# Designing a minibinder against FliW

The target is FliW, a bacterial flagellar assembly factor. Its binding site consists mostly of loops, including the C-terminal tail, and offers aromatic rings and prolines bordered by charged side chains.

Target sequence: MAQAAMKIEEGTPTITLQTSRFGRISVDPEKIITVTSAFPGFPESRRFVLRQHSSKSPFMWLQSLDNPELAFVVIQASRLVPQYQPDLPTAALRELGDPENSKLELLLILAIPQGKPEQMTANLLGPVVLNPVSQLAKQILLDPNKFDAAWPVFEPEEN

Starting binder, a helical chain of 84 residues: MKMTEKELLEKAEKIVEKAEENFDPDNVDEEEQYEVREELLELGKKHKSKYVLKIALLQAAWYLGGPKVIFAAVKKLIKEYKKN

Backbone model:
């Protein structure tokens, strides 16, 4: 039996785990995302799953399997900022198993002030870069002179 | 037959206000909440309005903040967009 509260259910290869937000959930082990380096402040959280409330929602939770209290709210960058195409370091591409940069997905972590969702910001400085084939991911720090860590999603553009 | 951005925002506002009038806080229907977002999304896509598409995105957050909070936030956002 896996020590990290993982169990394989009879008949279907799923893993169950406790979470503070969703209670007890079942996940497909093939959907477990492994980060190649820990998020700052969370050194023990290395395994995550993406959860969606509905296929009709672009918002997802990146839920830690190692810390029941930890989940990031994320969205695919292409759904917010279609022109967001940052240059990724070659070493990061190899680390994620996609040296040709042909299959990587960019997830943006959202900060959503309680009671004021219209003030939501997106972290364009530190995208979570995911290879959905290898299920490896890494938060990559970009150039702070070019990218805003708290980009205001709903503020009108100056034109 | 091209609608102005202000006319599009007014139409989006009517969609949200109608949804709010029909909203039952004691019995939240999740499909109805996502249908409001789908209607806004269709409007924004049809007219290529990035402001209406942003409104549709915020409406989809109803699960994160609750429908009542999101209706208020969406109406506030529409008012801000009309000023520009």
């Amino acid at each position: 039996m896996a020590q990290a509260a993982m169990k394989i259910e009879e008949g279907t290869p799923t893993i169950t785990l406790q979470t503070s937000r969703f209670g007890r959930i079942s996940v497909d082990p093939e959907k477990i995302i492994t980060v190649t380096s820990a998020f700052p402040g969370f050194p023990e959280s290395r395994r995550f799953v993406l959860r969606q409330h509905s296929s009709k929602s672009p918002f997802m939770w990146l839920q830690s399997l190692d810390n029941p209290e930890l989940a990031f709210v994320v969205i695919q960058a292409s759904r917010l900022v279609p022109q967001y195409q940052p240059d990724l370091p070659t070493a990061a591409l190899r680390e994620l198993g996609d040296p040709e940069n042909s299959k990587l997905e960019l997830l943006l972590i959202l900060a959503i002030p309680q009671g004021k969702p219209e003030q939501m910001t997106a972290n364009l400085l530190g995208p979570v870069v995911l290879n959905p084939v290898s299920q490896l991911a890494k938060q990559i720090l970009l150039d702070p002179n070019k990218f805003d860590a708290a980009w205001p999603v709903f503020e009108p553009e100056e034109n | 037959m091209k609608m102005t951005e202000k006319e599009l925002l007014e139409k989006a506002e009517k969609i949200v206000e109608k949804a709010e009038e029909n909203f039952d806080p004691d019995n939240v229907d999740e499909e109805e909440q996502y249908e409001v977002r789908e209607e806004l999304l269709e409007l924004g896509k049809k007219h290529k309005s990035k402001y209406v598409l942003k409104i549709a995105l915020l409406q989809a957050a109803w699960y994160l903040g609750g429908p009542k909070v999101i209706f208020a936030a969406v109406k506030k956002l529409i008012k801000e967009y009309k000023k520009n």

All structures and outcomes here are computed predictions, untested by experiment. Each variant makes swaps in the binder and is compared with the reference, the best design so far.

## Along the target's tail

Problem 1. Binder Lys54 hydrogen-bonds to the backbone of target Val153 and lies against Phe154, while binder Ala73 touches target Pro117 and Glu118. Would you expect Lys54Ile/Ala73Met to give a stronger or weaker binder?

Solution. Much weaker in the prediction, with no reliable placement on FliW, so the starting design remains the reference. Isoleucine's side chain cannot donate the hydrogen bond, and methionine may crowd the Pro117 loop.

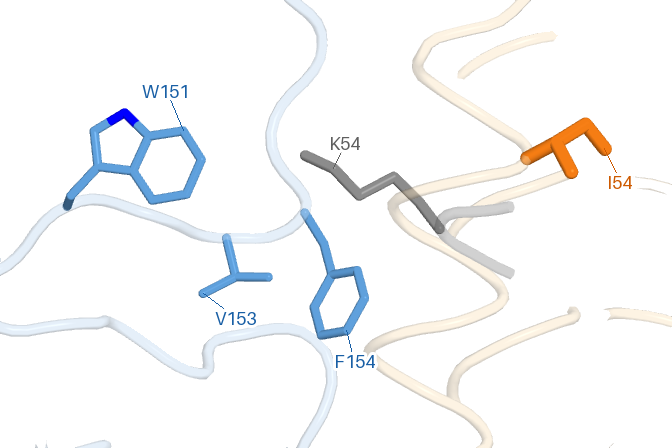
Lys54Ile is overlaid on the reference pose, with the old side chain gray, the new one orange, and target Trp151, Val153 and Phe154 blue. These views use one predicted model apiece and draw its polar contacts as dashes; a bond that most other predictions lack is treated as absent in the text.

Problem 2. Binder Lys50 forms a salt bridge with target Glu157, one helical turn from where Lys54 meets the tail. Which direction does predicted binding move with Lys50Gly/Lys54Arg?

Solution. Sharply downward, leaving the pose uncertain. Glycine gives up the salt bridge and may loosen the helix. Arginine keeps its position's charge, but its broader tip may fit poorly.

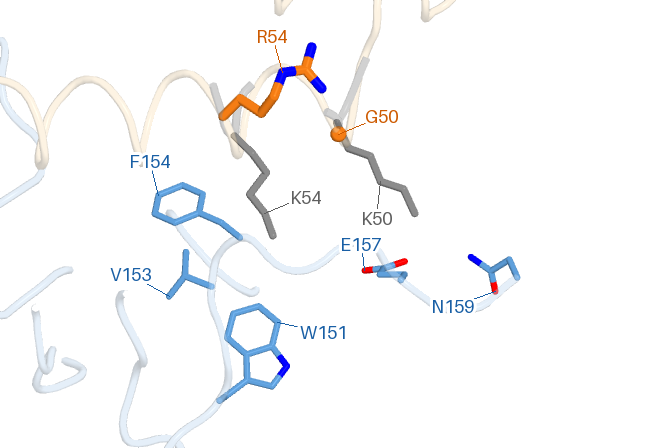
Lys50Gly/Lys54Arg is overlaid on the reference pose near target Val153, Phe154 and Glu157.

Problem 3. Binder Trp62 rests against target His53, across the site from Lys54 and its bond to the tail. Does Lys54Tyr/Trp62Gln compromise predicted binding relative to the reference?

Solution. Yes, severely, and no dependable complex emerges. Tyrosine may miss the backbone bond, while glutamine offers His53 less surface. Either could be responsible.

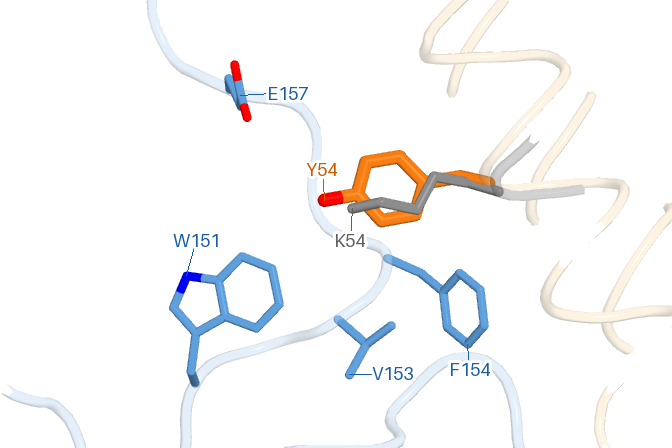
Lys54Tyr is overlaid on the reference pose beside target Trp151, Val153 and Phe154.

Problem 4. Binder Leu57 touches target Phe59 and Phe154, and binder Lys76 pairs with target Glu118. With Leu57Ile/Lys76Ser, would you predict a stronger or weaker binder?

Solution. Far weaker, as modelled, with no trustworthy contacts to inspect. Isoleucine branches closer to the backbone than leucine and may sit badly between the rings. Serine also removes a salt bridge.

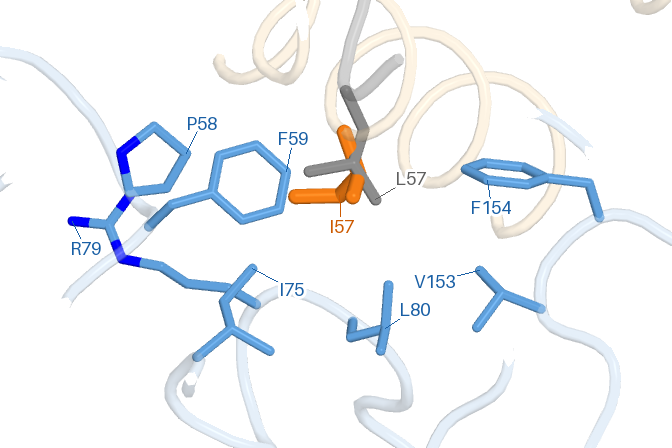
Leu57Ile is shown among target Pro58, Phe59, Ile75 and Phe154.

## Around target Phe59 and Pro117

Problem 5. Binder Leu64 lies against target Phe59 and Trp61, and binder Val69 against target Gly115 and Pro117. Which way does computed binding move with Leu64Glu/Val69Leu?

Solution. Steeply downward, without a settled pose. Burying glutamate's charge against aromatic rings is a likely cost, although the larger leucine at 69 could contribute.

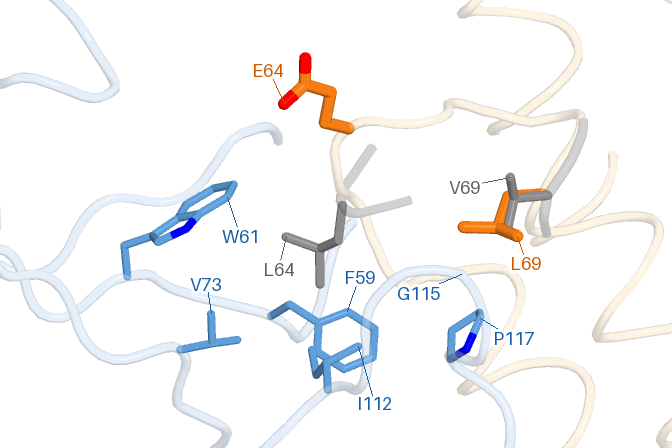
Leu64Glu/Val69Leu is overlaid on the reference pose near target Phe59, Trp61, Gly115 and Pro117.

Problem 6. Binder Ala61 and Leu64 both contact target Phe59, with Leu64 also reaching target Trp61. Does Ala61Ile/Leu64Val compromise modelled binding?

Solution. Yes, heavily, and the binder's placement becomes unclear. Both positions stay nonpolar, which suggests a problem of shape: extra bulk at 61, shorter reach at 64, or two branched residues less suited to a helix.

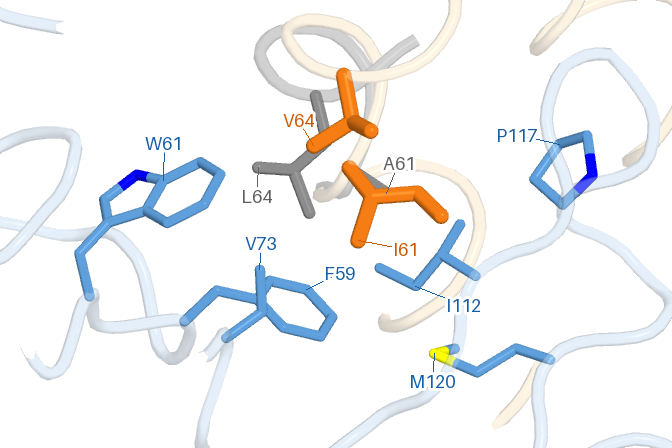
Ala61Ile/Leu64Val appears with target Phe59, Trp61, Val73 and Ile112.

Problem 7. Binder Arg37 only grazes target Lys56 and Pro58, whereas binder Leu58 nestles among target Pro117, Glu118 and Phe154. Would you expect Arg37Trp/Leu58Trp to bind more strongly or more weakly?

Solution. Much more weakly, by prediction, and no convincing pose is found. Position 58 already has close neighbours, so it seems the harder place to accommodate tryptophan.

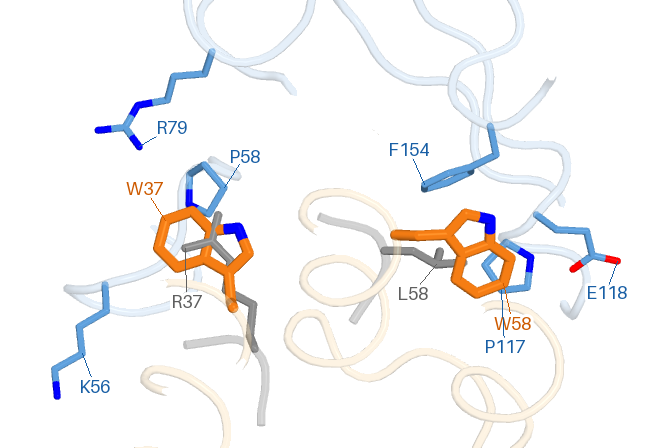
Arg37Trp/Leu58Trp is shown with target Lys56, Pro58, Pro117 and Phe154.

Problem 8. Binder Lys50 pairs with target Glu157, and binder Leu58 spans the Pro117 loop and Phe154 of FliW. Where does predicted binding go with Lys50Tyr/Leu58His?

Solution. Far downward, with the complex unresolved. Tyrosine cannot replace the charge pair, and polar histidine is probably a poor match for leucine's largely nonpolar surroundings.

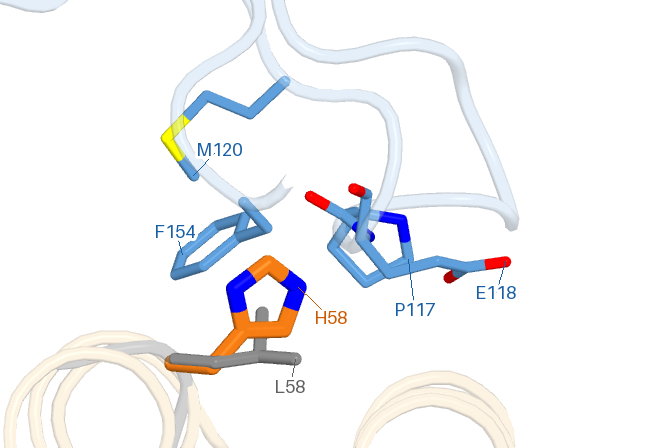
Leu58His is overlaid on the reference pose beside target Pro117, Glu118, Met120 and Phe154.

## The flanks and adjoining loops

Problem 9. Binder Tyr63 contacts target His53 and Trp61. Binder Tyr81 hydrogen-bonds to the backbone of target Phe154 and touches Pro156. Does Tyr63Pro/Tyr81Glu compromise computed binding?

Solution. Yes, greatly, and no reliable arrangement remains. Two rings disappear together, so the cause is not isolated. One plausible cost is that glutamate at 81 reproduces neither tyrosine's hydroxyl nor its flat surface against the tail.

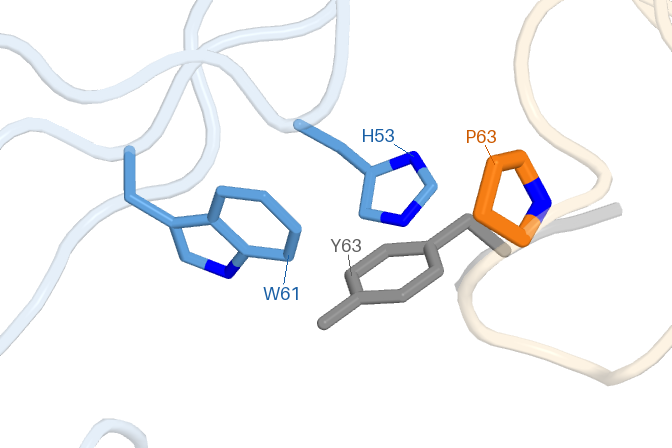
Tyr63Pro is overlaid on the reference pose next to target His53 and Trp61.

Problem 10. Binder Lys50 and Tyr51 meet target Glu157 and Pro156, respectively. If Lys50Thr/Tyr51Leu were made, would you predict a stronger or weaker binder?

Solution. A far weaker one is predicted, its position on FliW in doubt. Threonine is short and uncharged, making the lost salt bridge a reasonable suspect, though leucine's part is unknown.

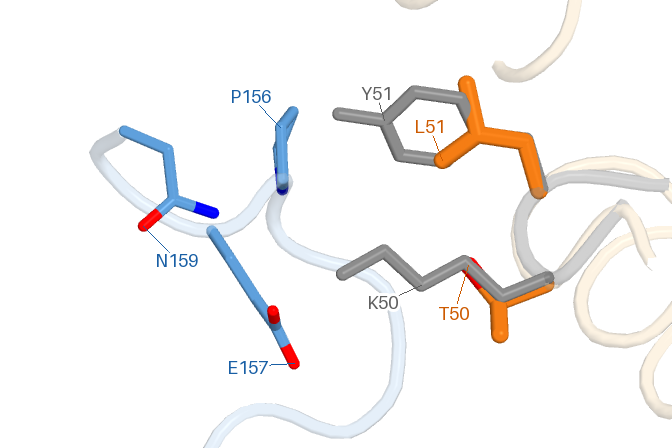
Lys50Thr/Tyr51Leu is overlaid on the reference pose by target Pro156, Glu157 and Asn159.

Problem 11. Binder Glu31 forms a salt bridge with target Lys56, and binder Ala61 sits against target Phe59. Which direction does modelled binding take with Glu31Lys/Ala61Met?

Solution. Strongly downward, with no credible pose. Methionine may overfill the space that alanine occupies, and the reversed charge at 31 may repel target Lys56.

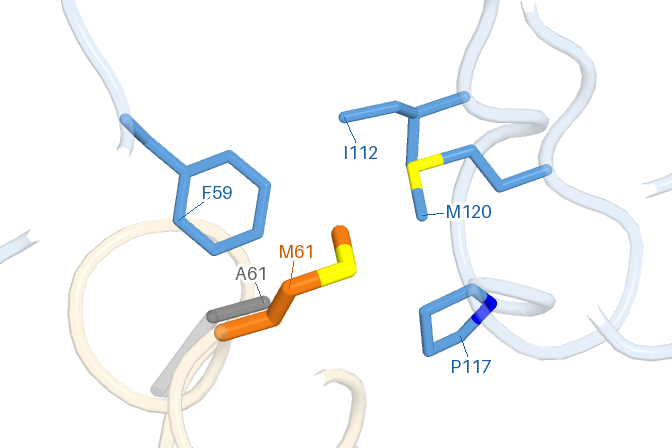
Ala61Met appears among target Phe59, Ile112, Pro117 and Met120.

Problem 12. Binder Ala60 touches target Pro58 and Phe59, while binder Val69 touches target Gly115 and Pro117. Does Ala60Ile/Val69Ala compromise predicted binding?

Solution. Yes, it does. Ile60 adds target Ser57 to its contacts, but Ala69 keeps only Gly115. Binder Tyr63 gains target Phe59, and binder Leu64 gains target Val73 and Ile112. Meanwhile, binder Tyr34 loses its hydrogen bond and packing with target His53, and binder Ile70 leaves target Pro117. The binder seems to shift, gaining less in the middle than it gives up at the edges.

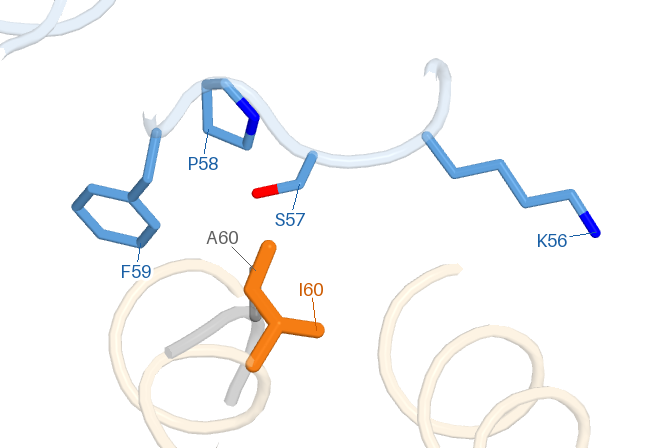
Ala60Ile is shown beside target Lys56, Ser57, Pro58 and Phe59.

Problem 13. Binder Glu31 pairs with target Lys56, and binder Lys54 engages target Val153 and Phe154. Would you expect Glu31Asp/Lys54Phe to make the binder stronger or weaker?

Solution. Much weaker, as computed, and its placement is unreliable. Aspartate keeps the charge with less reach, while phenylalanine has no side-chain donor for the tail's backbone, possibly the greater loss.

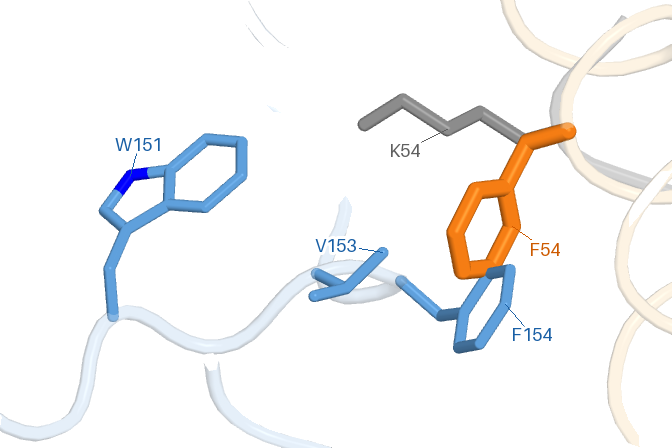
Lys54Phe is overlaid on the reference pose near target Trp151, Val153 and Phe154.

Problem 14. Binder Ala73 lies against target Pro117 and Glu118, and binder Lys54 bonds to target Val153. Which way does predicted binding move with Lys54Tyr/Ala73Asn?

Solution. Far downward, again without a clear pose. Every variant replacing Lys54 fares badly, which suggests that its slender chain and charged tip suit the tail, although each carries a second swap.

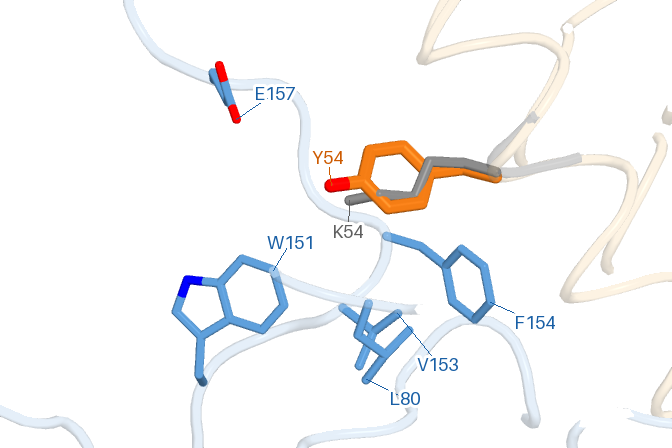
Lys54Tyr is overlaid on the reference pose among target Leu80, Trp151, Val153 and Phe154.

## The binder's termini and central helices

Problem 15. Binder Met1 has no lasting contact with FliW, and binder Asn84 touches target Pro156. Does Met1Ser/Asn84Gln compromise modelled binding?

Solution. No, it is a predicted improvement, and both swaps enter the new reference. Ser1 still makes no steady contact, and Gln84 touches the same Pro156. The contacts do not explain the gain.

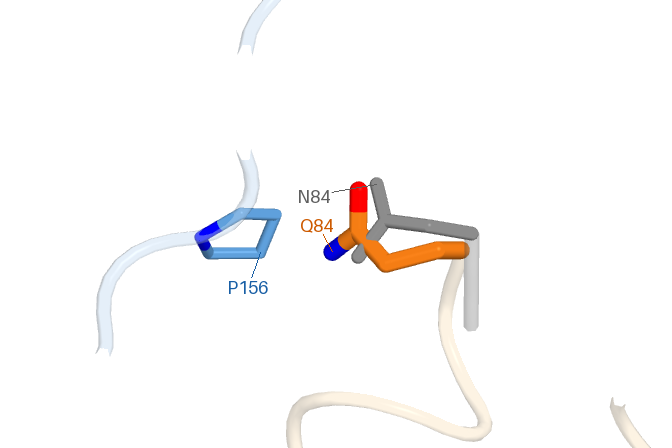
Asn84Gln is shown next to target Pro156.

Problem 16. Binder Lys50 pairs with target Glu157, and binder Leu64 rests on target Phe59 and Trp61. With Lys50Pro/Leu64Met, would you predict stronger or weaker binding?

Solution. Far weaker binding is predicted, with no dependable pose, so neither swap is kept. Proline removes the salt bridge and may distort helix 3, while flexible methionine may fit the rings less snugly.

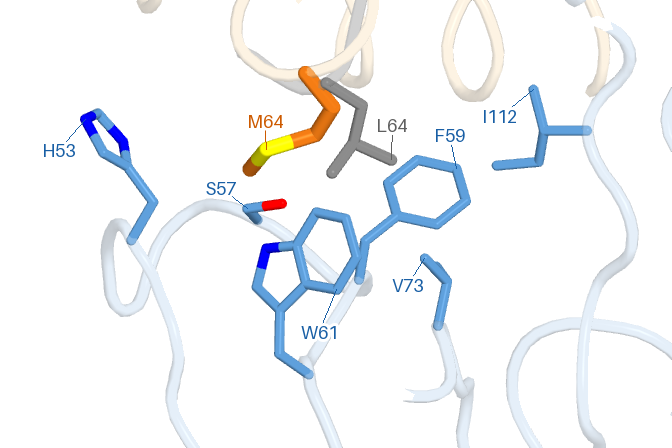
Leu64Met is overlaid on the reference pose near target Phe59, Trp61, Val73 and Ile112.

Problem 17. In the current reference, binder Arg37 lies near the like charge of target Arg79, and binder Tyr51 touches target Pro156. Which direction does computed binding move with Arg37Tyr/Tyr51Ala?

Solution. Sharply upward, and this variant becomes the reference. Tyr37 settles against target Pro58, which binder Leu57 now also reaches, while Ala51 has no steady partner. Trading charge repulsion for ring-on-proline packing is a plausible explanation, but the two swaps are not tested separately.

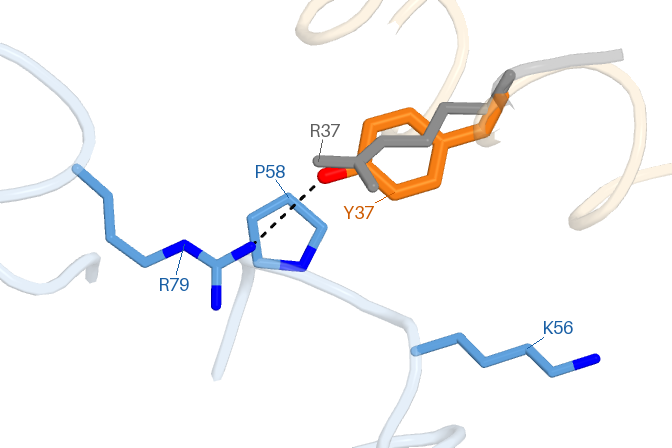
Arg37Tyr appears with target Lys56, Pro58 and Arg79.

Problem 18. Binder Ser1 has no regular contact with FliW, and binder Tyr63 touches target His53 and Trp61. Does Ser1Gly/Tyr63Pro compromise predicted binding?

Solution. No, it roughly matches the reference, which is retained. Pro63 contacts only His53, and binder Glu31 loses its salt bridge to target Lys56. This tolerance points toward Tyr81Glu as the main cost in Problem 9, though the surrounding sequence differs.

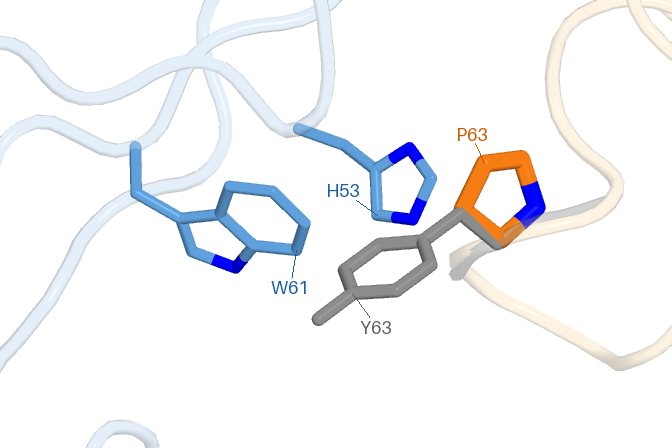
Tyr63Pro is shown beside target His53 and Trp61.

## The whole interface

The best design is the variant from Problem 17. It carries Met1Ser/Arg37Tyr/Tyr51Ala/Asn84Gln and is predicted to bind far better than the start.

Final sequence: SKMTEKELLEKAEKIVEKAEENFDPDNVDEEEQYEVYEELLELGKKHKSKAVLKIALLQAAWYLGGPKVIFAAVKKLIKEYKKQ

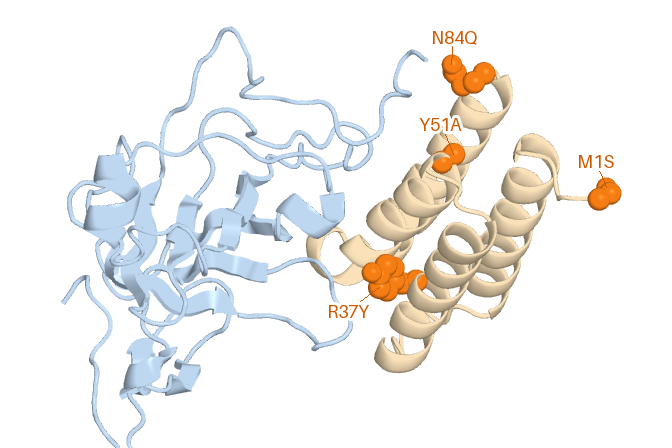
The final complex has FliW in pale blue and the binder in pale orange, with side chains that differ from the start as orange spheres.

The predictions favor a closely fitted nonpolar centre. Binder leucines 57, 58 and 64 and alanines 60 and 61 cover target Pro58, Phe59, Trp61, Pro117 and Phe154. Binder Val69, Ile70, Ala73 and Leu77 extend that surface.

At the tail, they favor binder Lys54 and Tyr81 for hydrogen bonds to the target backbone, and Lys50 as a positive charge opposite target Glu157. On the other flank, they favor tyrosines: binder Tyr34 bonds to target His53, and binder Tyr37 rests on target Pro58. The rings at binder positions 51 and 63 appear dispensable.

Because all swaps come in pairs, lessons about single positions remain inferences. With that caution, the predictions favor keeping both tail-facing lysines and avoiding extra bulk or polarity in the centre, reshaped central leucines, and positive charge near target Arg79.